# Reading a binder's interface with a CAP domain protein

The target was a CAP domain-containing protein from Eubacteriales. Its binding site combined an exposed β-strand with neighbouring helices and loops that carried aromatic, histidine and acidic side chains.

Target sequence: MSEDAKTVGVGHYNGGEYGDYWDVLFTAPAATDRAEFAQEVLDLVNVQRANNGLSPVVLGDEKLNVAAQQRAVEIATVTSHTRPDGTSCFTVLDDFNVTDEATGENAAWGQVTPEEVVNDWMNSEGHRANILNPDAHKMGFGYYSDNSSEWGRQWIQIFTE

Starting minibinder: MYSVSIEHYDKDNKVKDMSLQKHLTKEQADALVKAMLKRYNPNGDAYGIYRAGNEITYIFRDGDEYYELTVEEER

Structure prediction before any mutation:
């Protein structure tokens, strides 16, 4: 739970309707969740890399993570490595002035927790190959939750050299 | 060098997950194809193979679900 969730744990603080208070706190913007999820996914990835004799990857800087976040938003409606404008997913790096060379993209829909998505990725040949790529040194992370999307939750990794 | 994309489709032909790898050697791309064959088609070739330009797409089935693995030679 985030620091915000601990504050929520104070509960029926304003006394009114229970449902309204909890709805606001549980549906609050995911910015804190994204930061926590990014770190949790990174930690889980690095356990897998260490188990396979690889150096850890680091979380990318703001530009790389904003690019990955843009991809997470895009795949809510266009379920493809091709962007809505018809270009390769990696052109998102150009849009945000990321000069790192991409090694791959992983995408998933529907998982609720970092543990679920990393487990699923490690049980998939292509996703595992990106996570265990020895040329990958940075991970950009995106997470988007949208009630209107078919799957509700979109997860993105973009790895760079 | 090669790029490999793997798209995983559910029984309703909707994408469940996908990955894209860049800058693979031919051996690395072949290793992904072989891993998918070992897992899904241990007694034979891929369910289907399609060629279009510089791309080769392999189809693998897992019950009612399927995977499309596309190998593309980079410039």
């Amino acid at each position: 739970m985030s620091e915000d969730a601990k504050t929520v744990g104070v509960g029926h603080y304003n006394g009114g309707e229970y449902g309204d208070y909890w709805d606001v706190l549980f549906t609050a913007p995911a910015a804190t969740d994204r930061a926590e999820f990014a770190q949790e996914v990174l930690d889980l990835v690095n356990v897998q890399r260490a188990n396979n004799g690889l150096s850890p990857v680091v979380l990318g800087d703001e530009k790389l993570n904003v690019a990955a976040q843009q991809r997470a938003v895009e795949i809510a409606t266009v379920t493809s490595h091709t962007r809505p404008d018809g270009t390769s997913c990696f052109t998102v790096l150009d849009d945000f002035n990321v000069t790192d060379e991409a090694t791959g993209e992983n995408a998933a829909w529907g998982q609720v927790t970092p543990e679920e998505v990393v487990n699923d990725w490690m049980n998939s040949e292509g996703h595992r190959a990106n996570i265990l790529n020895p040329d990958a040194h940075k991970m950009g992370f995106g997470y988007y939750s949208d009630n209107s999307s078919e799957w509700g939750r979109q997860w993105i990794q973009i790895f760079t050299e | 060098m090669y790029s490999v994309s793997i798209e995983h489709y559910d029984k309703d032909n909707k994408v469940k997950d996908m990955s894209l790898q860049k800058h693979l050697t031919k051996e690395q791309a072949d290793a992904l194809v072989k891993a998918m064959l070992k897992r899904y088609n241990p007694n034979g070739d891929a369910y289907g193979i399609y060629r279009a330009g510089n791309e080769i797409t392999y189809i693998f089935r897992d019950g009612d679900e399927y995977y499309e693995l596309t190998v593309e030679e980079e410039r």

The binder was 75 residues long, so every higher residue number here belongs to the target. Its second strand paired with the target's T103, E105 and A107, while its first helix lay against the target's E125.

All structures and outcomes were computed rather than measured, with each edit's effect inferred from how a model judged the predicted interface. Each design was built on the best one so far, the current lead, and compared with it.

## The paired strand

The first design carried K16→W/M18→N/L32→H. The binder's K16 had only grazed A108 and W109, M18 had nestled among S80, H81, A107 and W109, and L32 had rested on E125. The combination was predicted to destabilize the complex severely, and no reliable binding arrangement emerged. Making two hydrophobic contact residues polar may have been responsible, though the edits could not be separated.

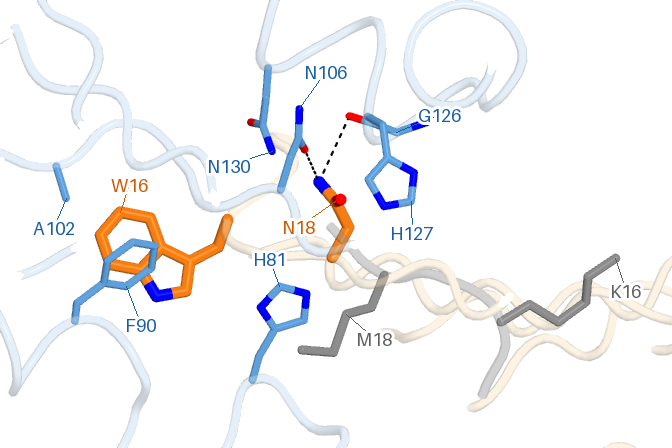
M18→N and K16→W with target residues including H81, G126 and H127; in close-ups, old side chains are gray, new ones orange and target residues blue. Each close-up shows one of several predicted models, with close polar atoms joined by dashes; only those that persist from model to model count as bonds in the text.

M18→V/L20→F/Q21→I altered the middle of the strand. Besides the M18 contacts, L20 had leaned on H81 and F90, and Q21 had touched G126 and N130. This design was expected to be a much weaker binder and could not be placed with confidence. All three replacements were hydrophobic, which suggested that shape mattered as well as greasiness.

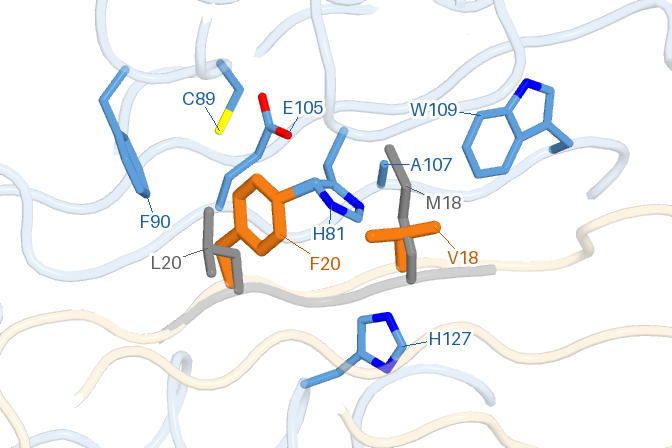
M18→V and L20→F with target H81, F90, A107 and W109.

L20→Y/K22→E replaced the leucine beside H81 and F90 together with a lysine that had lain against F90 and formed a salt bridge with E101. The pair was predicted to be very harmful, leaving the binder's placement uncertain. Tyrosine may have crowded the leucine's space, and glutamate would have brought a like charge toward E101.

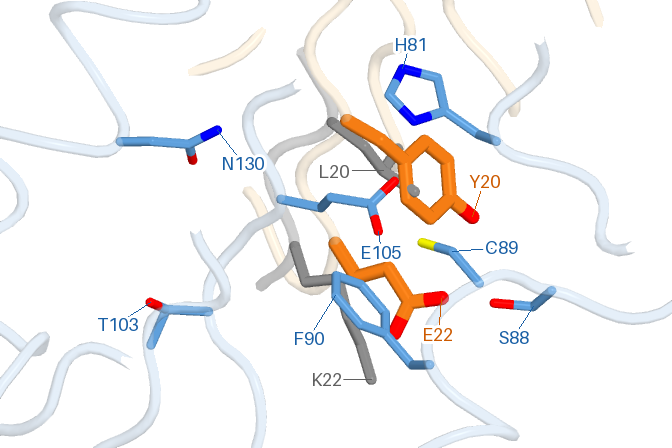
L20→Y and K22→E with target H81, F90, T103 and E105.

Q21→T shortened a side chain that had touched G126 and N130 and hydrogen-bonded to the G126 backbone. The edit was predicted to stabilize the complex, and this design became the current lead. Threonine gave up those contacts for a hydrogen bond to N130. Being small and β-branched, it may have steadied the strand without crowding the target.

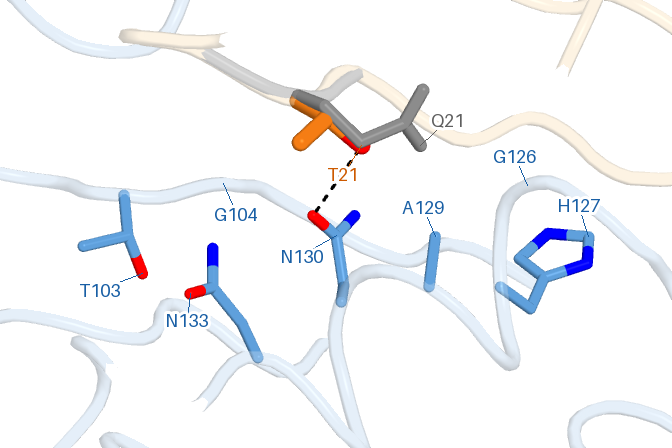
Q21→T with target G126, A129 and N130.

## The two ends of the strand

H23→N changed a histidine that had rested against E101 and hydrogen-bonded to it. The swap was predicted to be harmless but brought no gain, so H23 stayed. Asparagine merely brushed A102 and E161, implying that the bond to E101 contributed little.

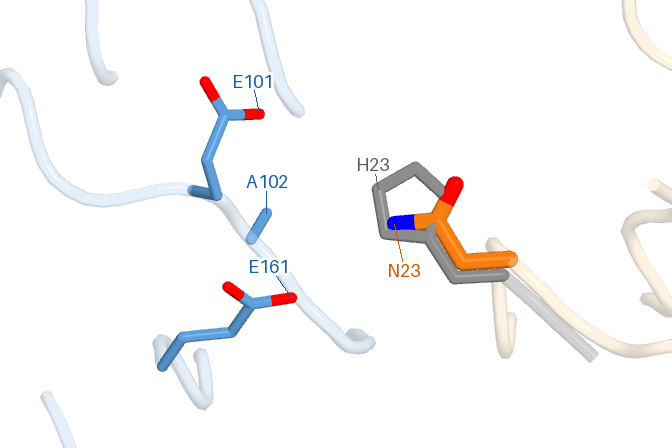
H23→N with target E101, A102 and E161.

In the loop before the strand, K14→V removed a lysine that had formed a salt bridge with E150. The design was expected to bind about as well as the current lead and was not adopted. Valine made no lasting target contact. The salt bridge was probably worth little, as is common for ion pairs exposed to water.

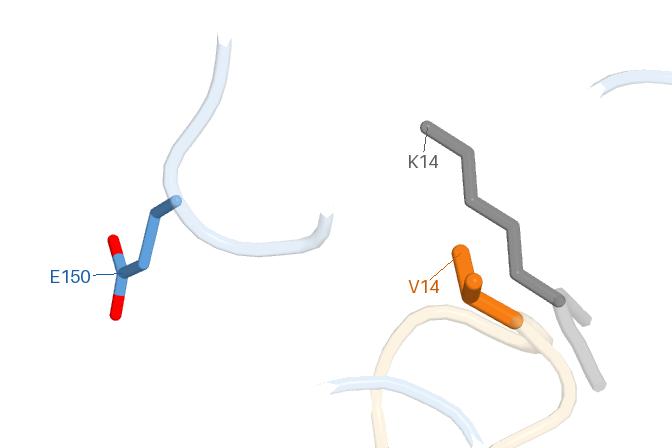
K14→V with target E150.

## The strand's centre and side chains nearby

M18→L exchanged only the methionine lodged among S80, H81, A107 and W109. Conservative as it looked, the edit was predicted to destabilize the complex sharply. Leucine kept the backbone hydrogen bonds to A107 and H127 but no longer packed against A107, and the binder's K14 lost its packing with E150. The pocket apparently needed methionine's long, flexible, unbranched chain, which a branched residue of similar size could not imitate.

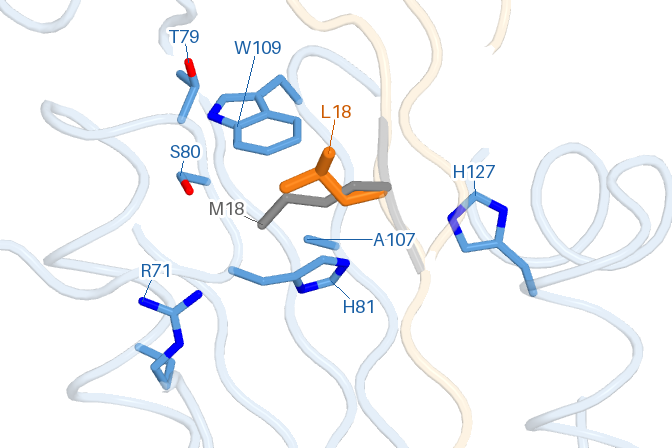
M18→L with target S80, H81, A107 and W109.

M18→A/H23→S/A35→M trimmed that methionine and the histidine at E101, and enlarged a helix residue that had scarcely reached E125. A far weaker binder was expected, and no dependable complex was modelled. An emptied methionine pocket was the likeliest cause, although the other edits may have contributed.

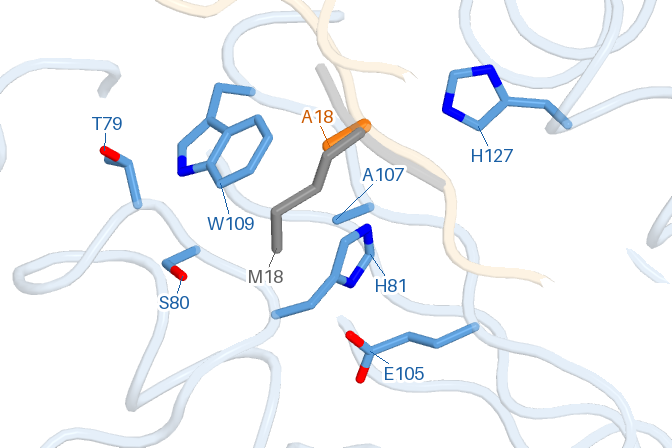
M18→A with target S80, H81, A107 and W109.

T21→V removed the hydroxyl that had hydrogen-bonded to N130. The edit was predicted to be neutral, and threonine was retained. Valine, nearly identical in shape, settled against G126 and N130. Threonine's advantage over glutamine therefore seemed to lie in its compact, branched form more than in its hydrogen bond.

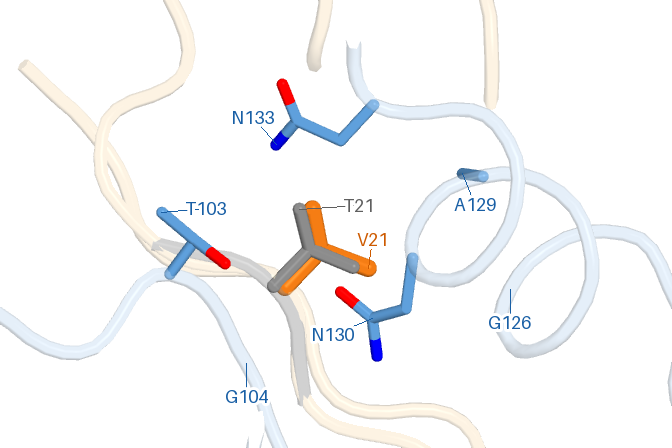
T21→V with target G126 and N130.

K22→R/K38→E/A46→P joined an edit to the lysine touching F90, A102, T103 and E101 with edits at a helix position and a loop position that had no steady target contact. Together they were predicted to be helpful, and all three entered the current lead. Arginine preserved the F90 contact and E101 salt bridge and added a hydrogen bond to the A102 backbone, while E38 and P46 stayed clear of the target. The added bond was a plausible source of the gain, but effects on the binder's own fold could not be excluded.

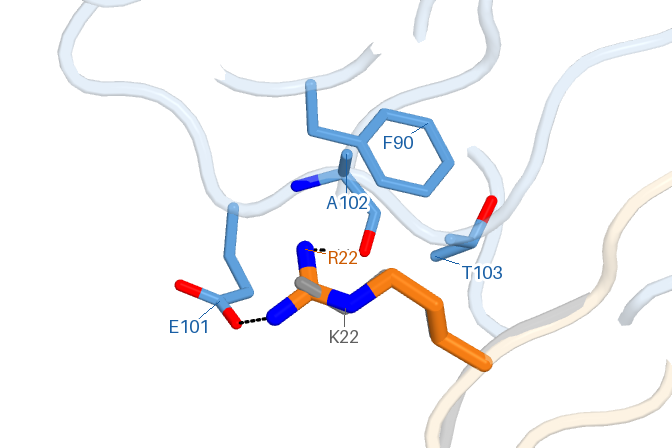
K22→R with target F90, E101, A102 and T103.

I6→V/R22→N/A35→S changed that arginine, along with an isoleucine that had skimmed G126 and an alanine then resting on E125. The set was predicted to be strongly harmful. V6 still skimmed G126 and S35 hydrogen-bonded to E125. N22 kept the F90 contact and strand pairing but lost the E101 salt bridge and the A102 bond, which was the most evident explanation.

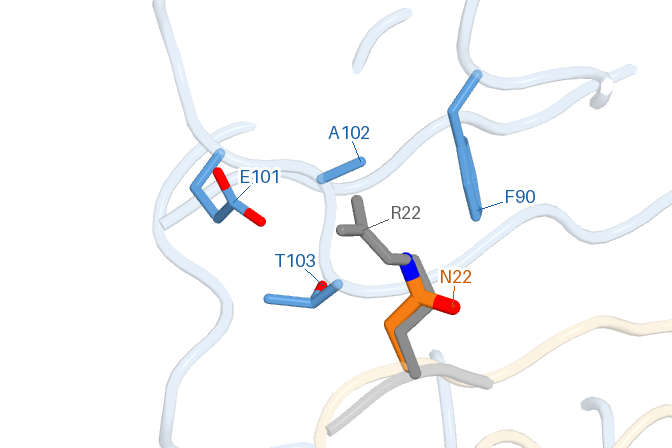
R22→N with target F90, E101, A102 and T103.

## The binder's outer surface

N41→E/R51→E altered a loop residue and a third-strand residue, neither of which had maintained contact with the target. This design was expected to be a stronger binder and took over as the current lead. Neither glutamate engaged the target, so the contacts did not explain the gain. An indirect effect through the binder's fold or charge was possible.

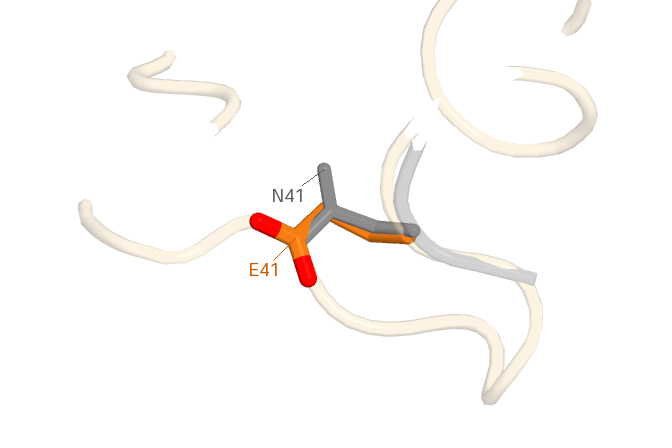
N41→E, with no target residue near enough to be drawn.

## Along the strand and the adjoining helix

I6→Q/M18→T/T21→R replaced the isoleucine near G126, the pocket methionine and the threonine bonded to N130. The result was predicted to destabilize the complex greatly. Q6 gained hydrogen bonds to S124 and G126, and T18 gained one to H81, but T18 lost the packing with T79, S80 and A107. R21 made only glancing contacts, and the binder's L32 left E125. The new polar bonds apparently could not compensate for the lost fit.

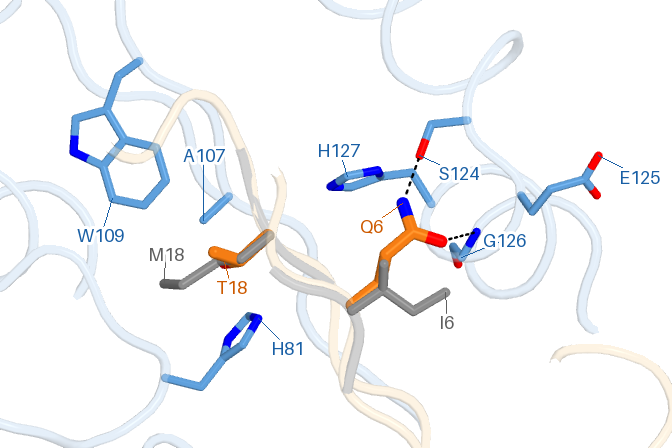
M18→T and I6→Q with target H81, A107, W109, S124 and G126.

R22→Y/H23→D/A35→N changed both residues that had engaged E101, plus the alanine at the fringe of E125. A much weaker binder was expected. Y22 lay against F90 and T103, and N35 against E125, but the bonds to E101 were gone and D23 sat close to the like-charged E161. Lost attraction and added repulsion probably both played a part.

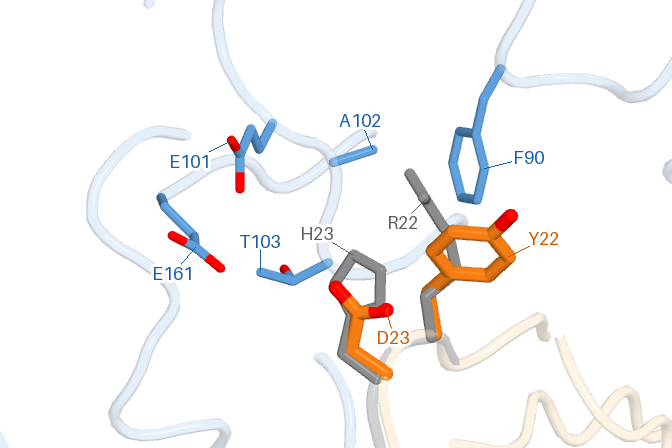
R22→Y and H23→D with target F90, E101 and E161.

R22→H/H23→K edited the same two partners of E101, moving the positive charge one position along. This was predicted to be highly harmful. H22 touched F90 and T103 but lacked arginine's bonds to E101 and A102, while K23 formed salt bridges with both E101 and E161. Where the charge sat thus seemed to matter more than how many ion pairs it made, though neither edit was tested alone.

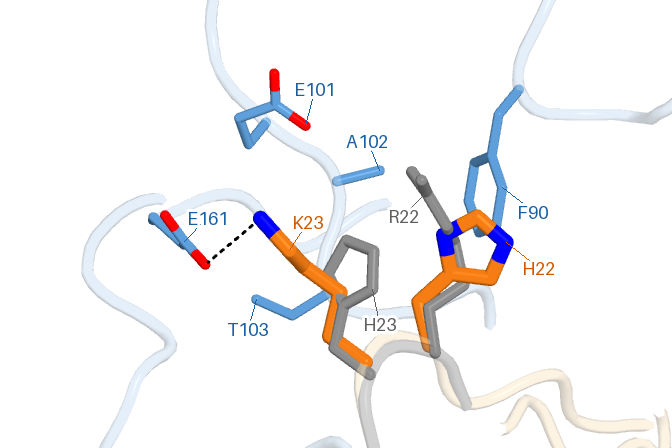
R22→H and H23→K with target F90, E101 and E161.

S19→T/Y40→E enlarged a serine tucked against G126 and H127 and replaced a helix tyrosine that had hardly touched E125. The pair was predicted to destabilize the complex substantially. T19 added hydrogen bonds to E105, N106 and N130, and E40 had no steady contact. The binder's A35 came to rest on E125, but M36 lost its packing there and R39 its salt bridge. Either edit might have shifted the helix.

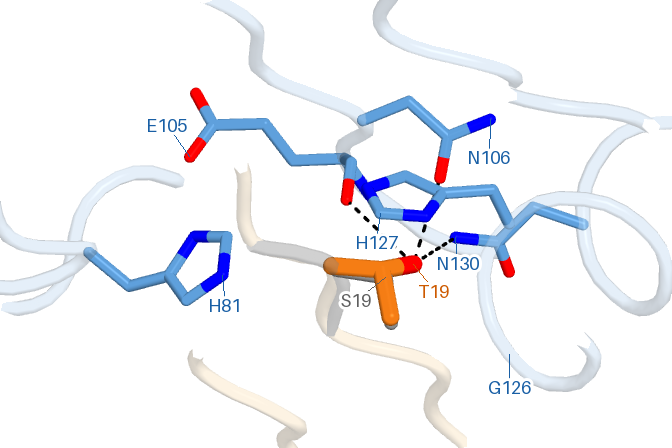
S19→T with target E105, N106, G126, H127 and N130.

I6→T/D10→N/L32→I changed the isoleucine near G126, a loop aspartate with no steady target contact, and the leucine on E125. The design was expected to be a weaker binder. T6 met H127, I32 reached A129 as well as E125, and N10 remained uninvolved. Elsewhere the binder gained contacts with W151 and H127, but M18 lost its packing with A107, S19 slipped off G126, and R39 lost its bond to N123. A small shift in seating may have loosened the central fit.

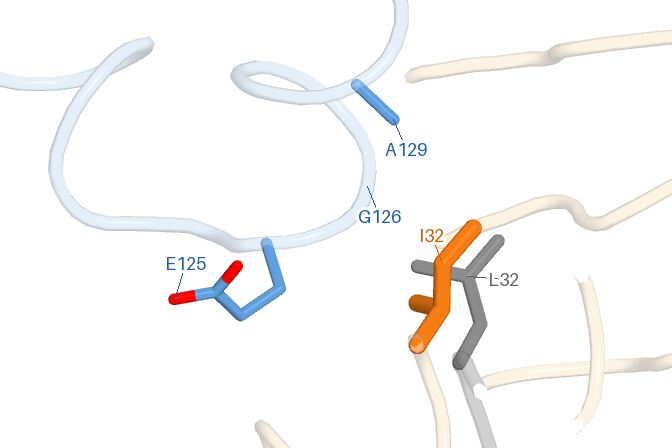
L32→I with target E125, G126 and A129.

## What the target asked of a binder

The best design overall carried Q21→T/K22→R/K38→E/N41→E/A46→P/R51→E. It was expected to be a much stronger binder than the starting design, and its interface was modelled with confidence.

Final sequence: MYSVSIEHYDKDNKVKDMSLTRHLTKEQADALVKAMLERYEPNGDPYGIYEAGNEITYIFRDGDEYYELTVEEER

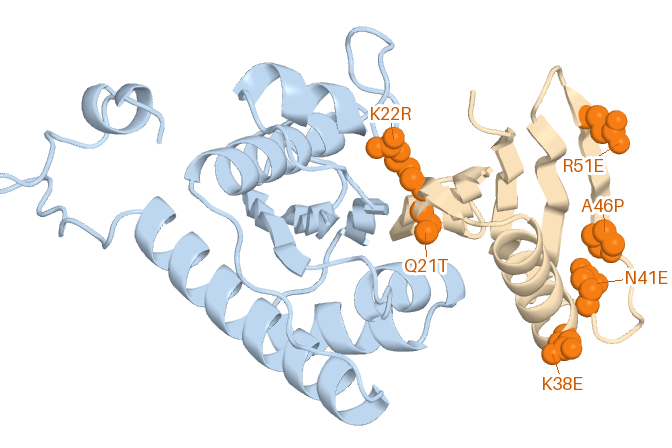
The whole final complex, with the target pale blue, the binder pale orange and side chains that differ from the start as orange spheres.

The predictions favored a binder strand paired with the target's T103, E105 and A107, with methionine at position 18 filling the pocket by H81 and W109. They also favored a compact threonine or valine at 21 and a long, positive side chain at 22, preferably arginine, reaching across F90 to E101. The best design kept a small serine at 19, leucine at 20, and L32, M36 and R39 around the target's E125, although none of these was varied alone. The side-chain bonds from positions 14 and 23 appeared dispensable.

The clearest thing to avoid was replacing M18, even with leucine. Designs with an aromatic residue at 20, no positive charge at 22 or an acid at 23 also fared poorly, always alongside other edits. Extra hydrogen bonds and salt bridges did not rescue designs predicted to lose the fit along the strand or helix.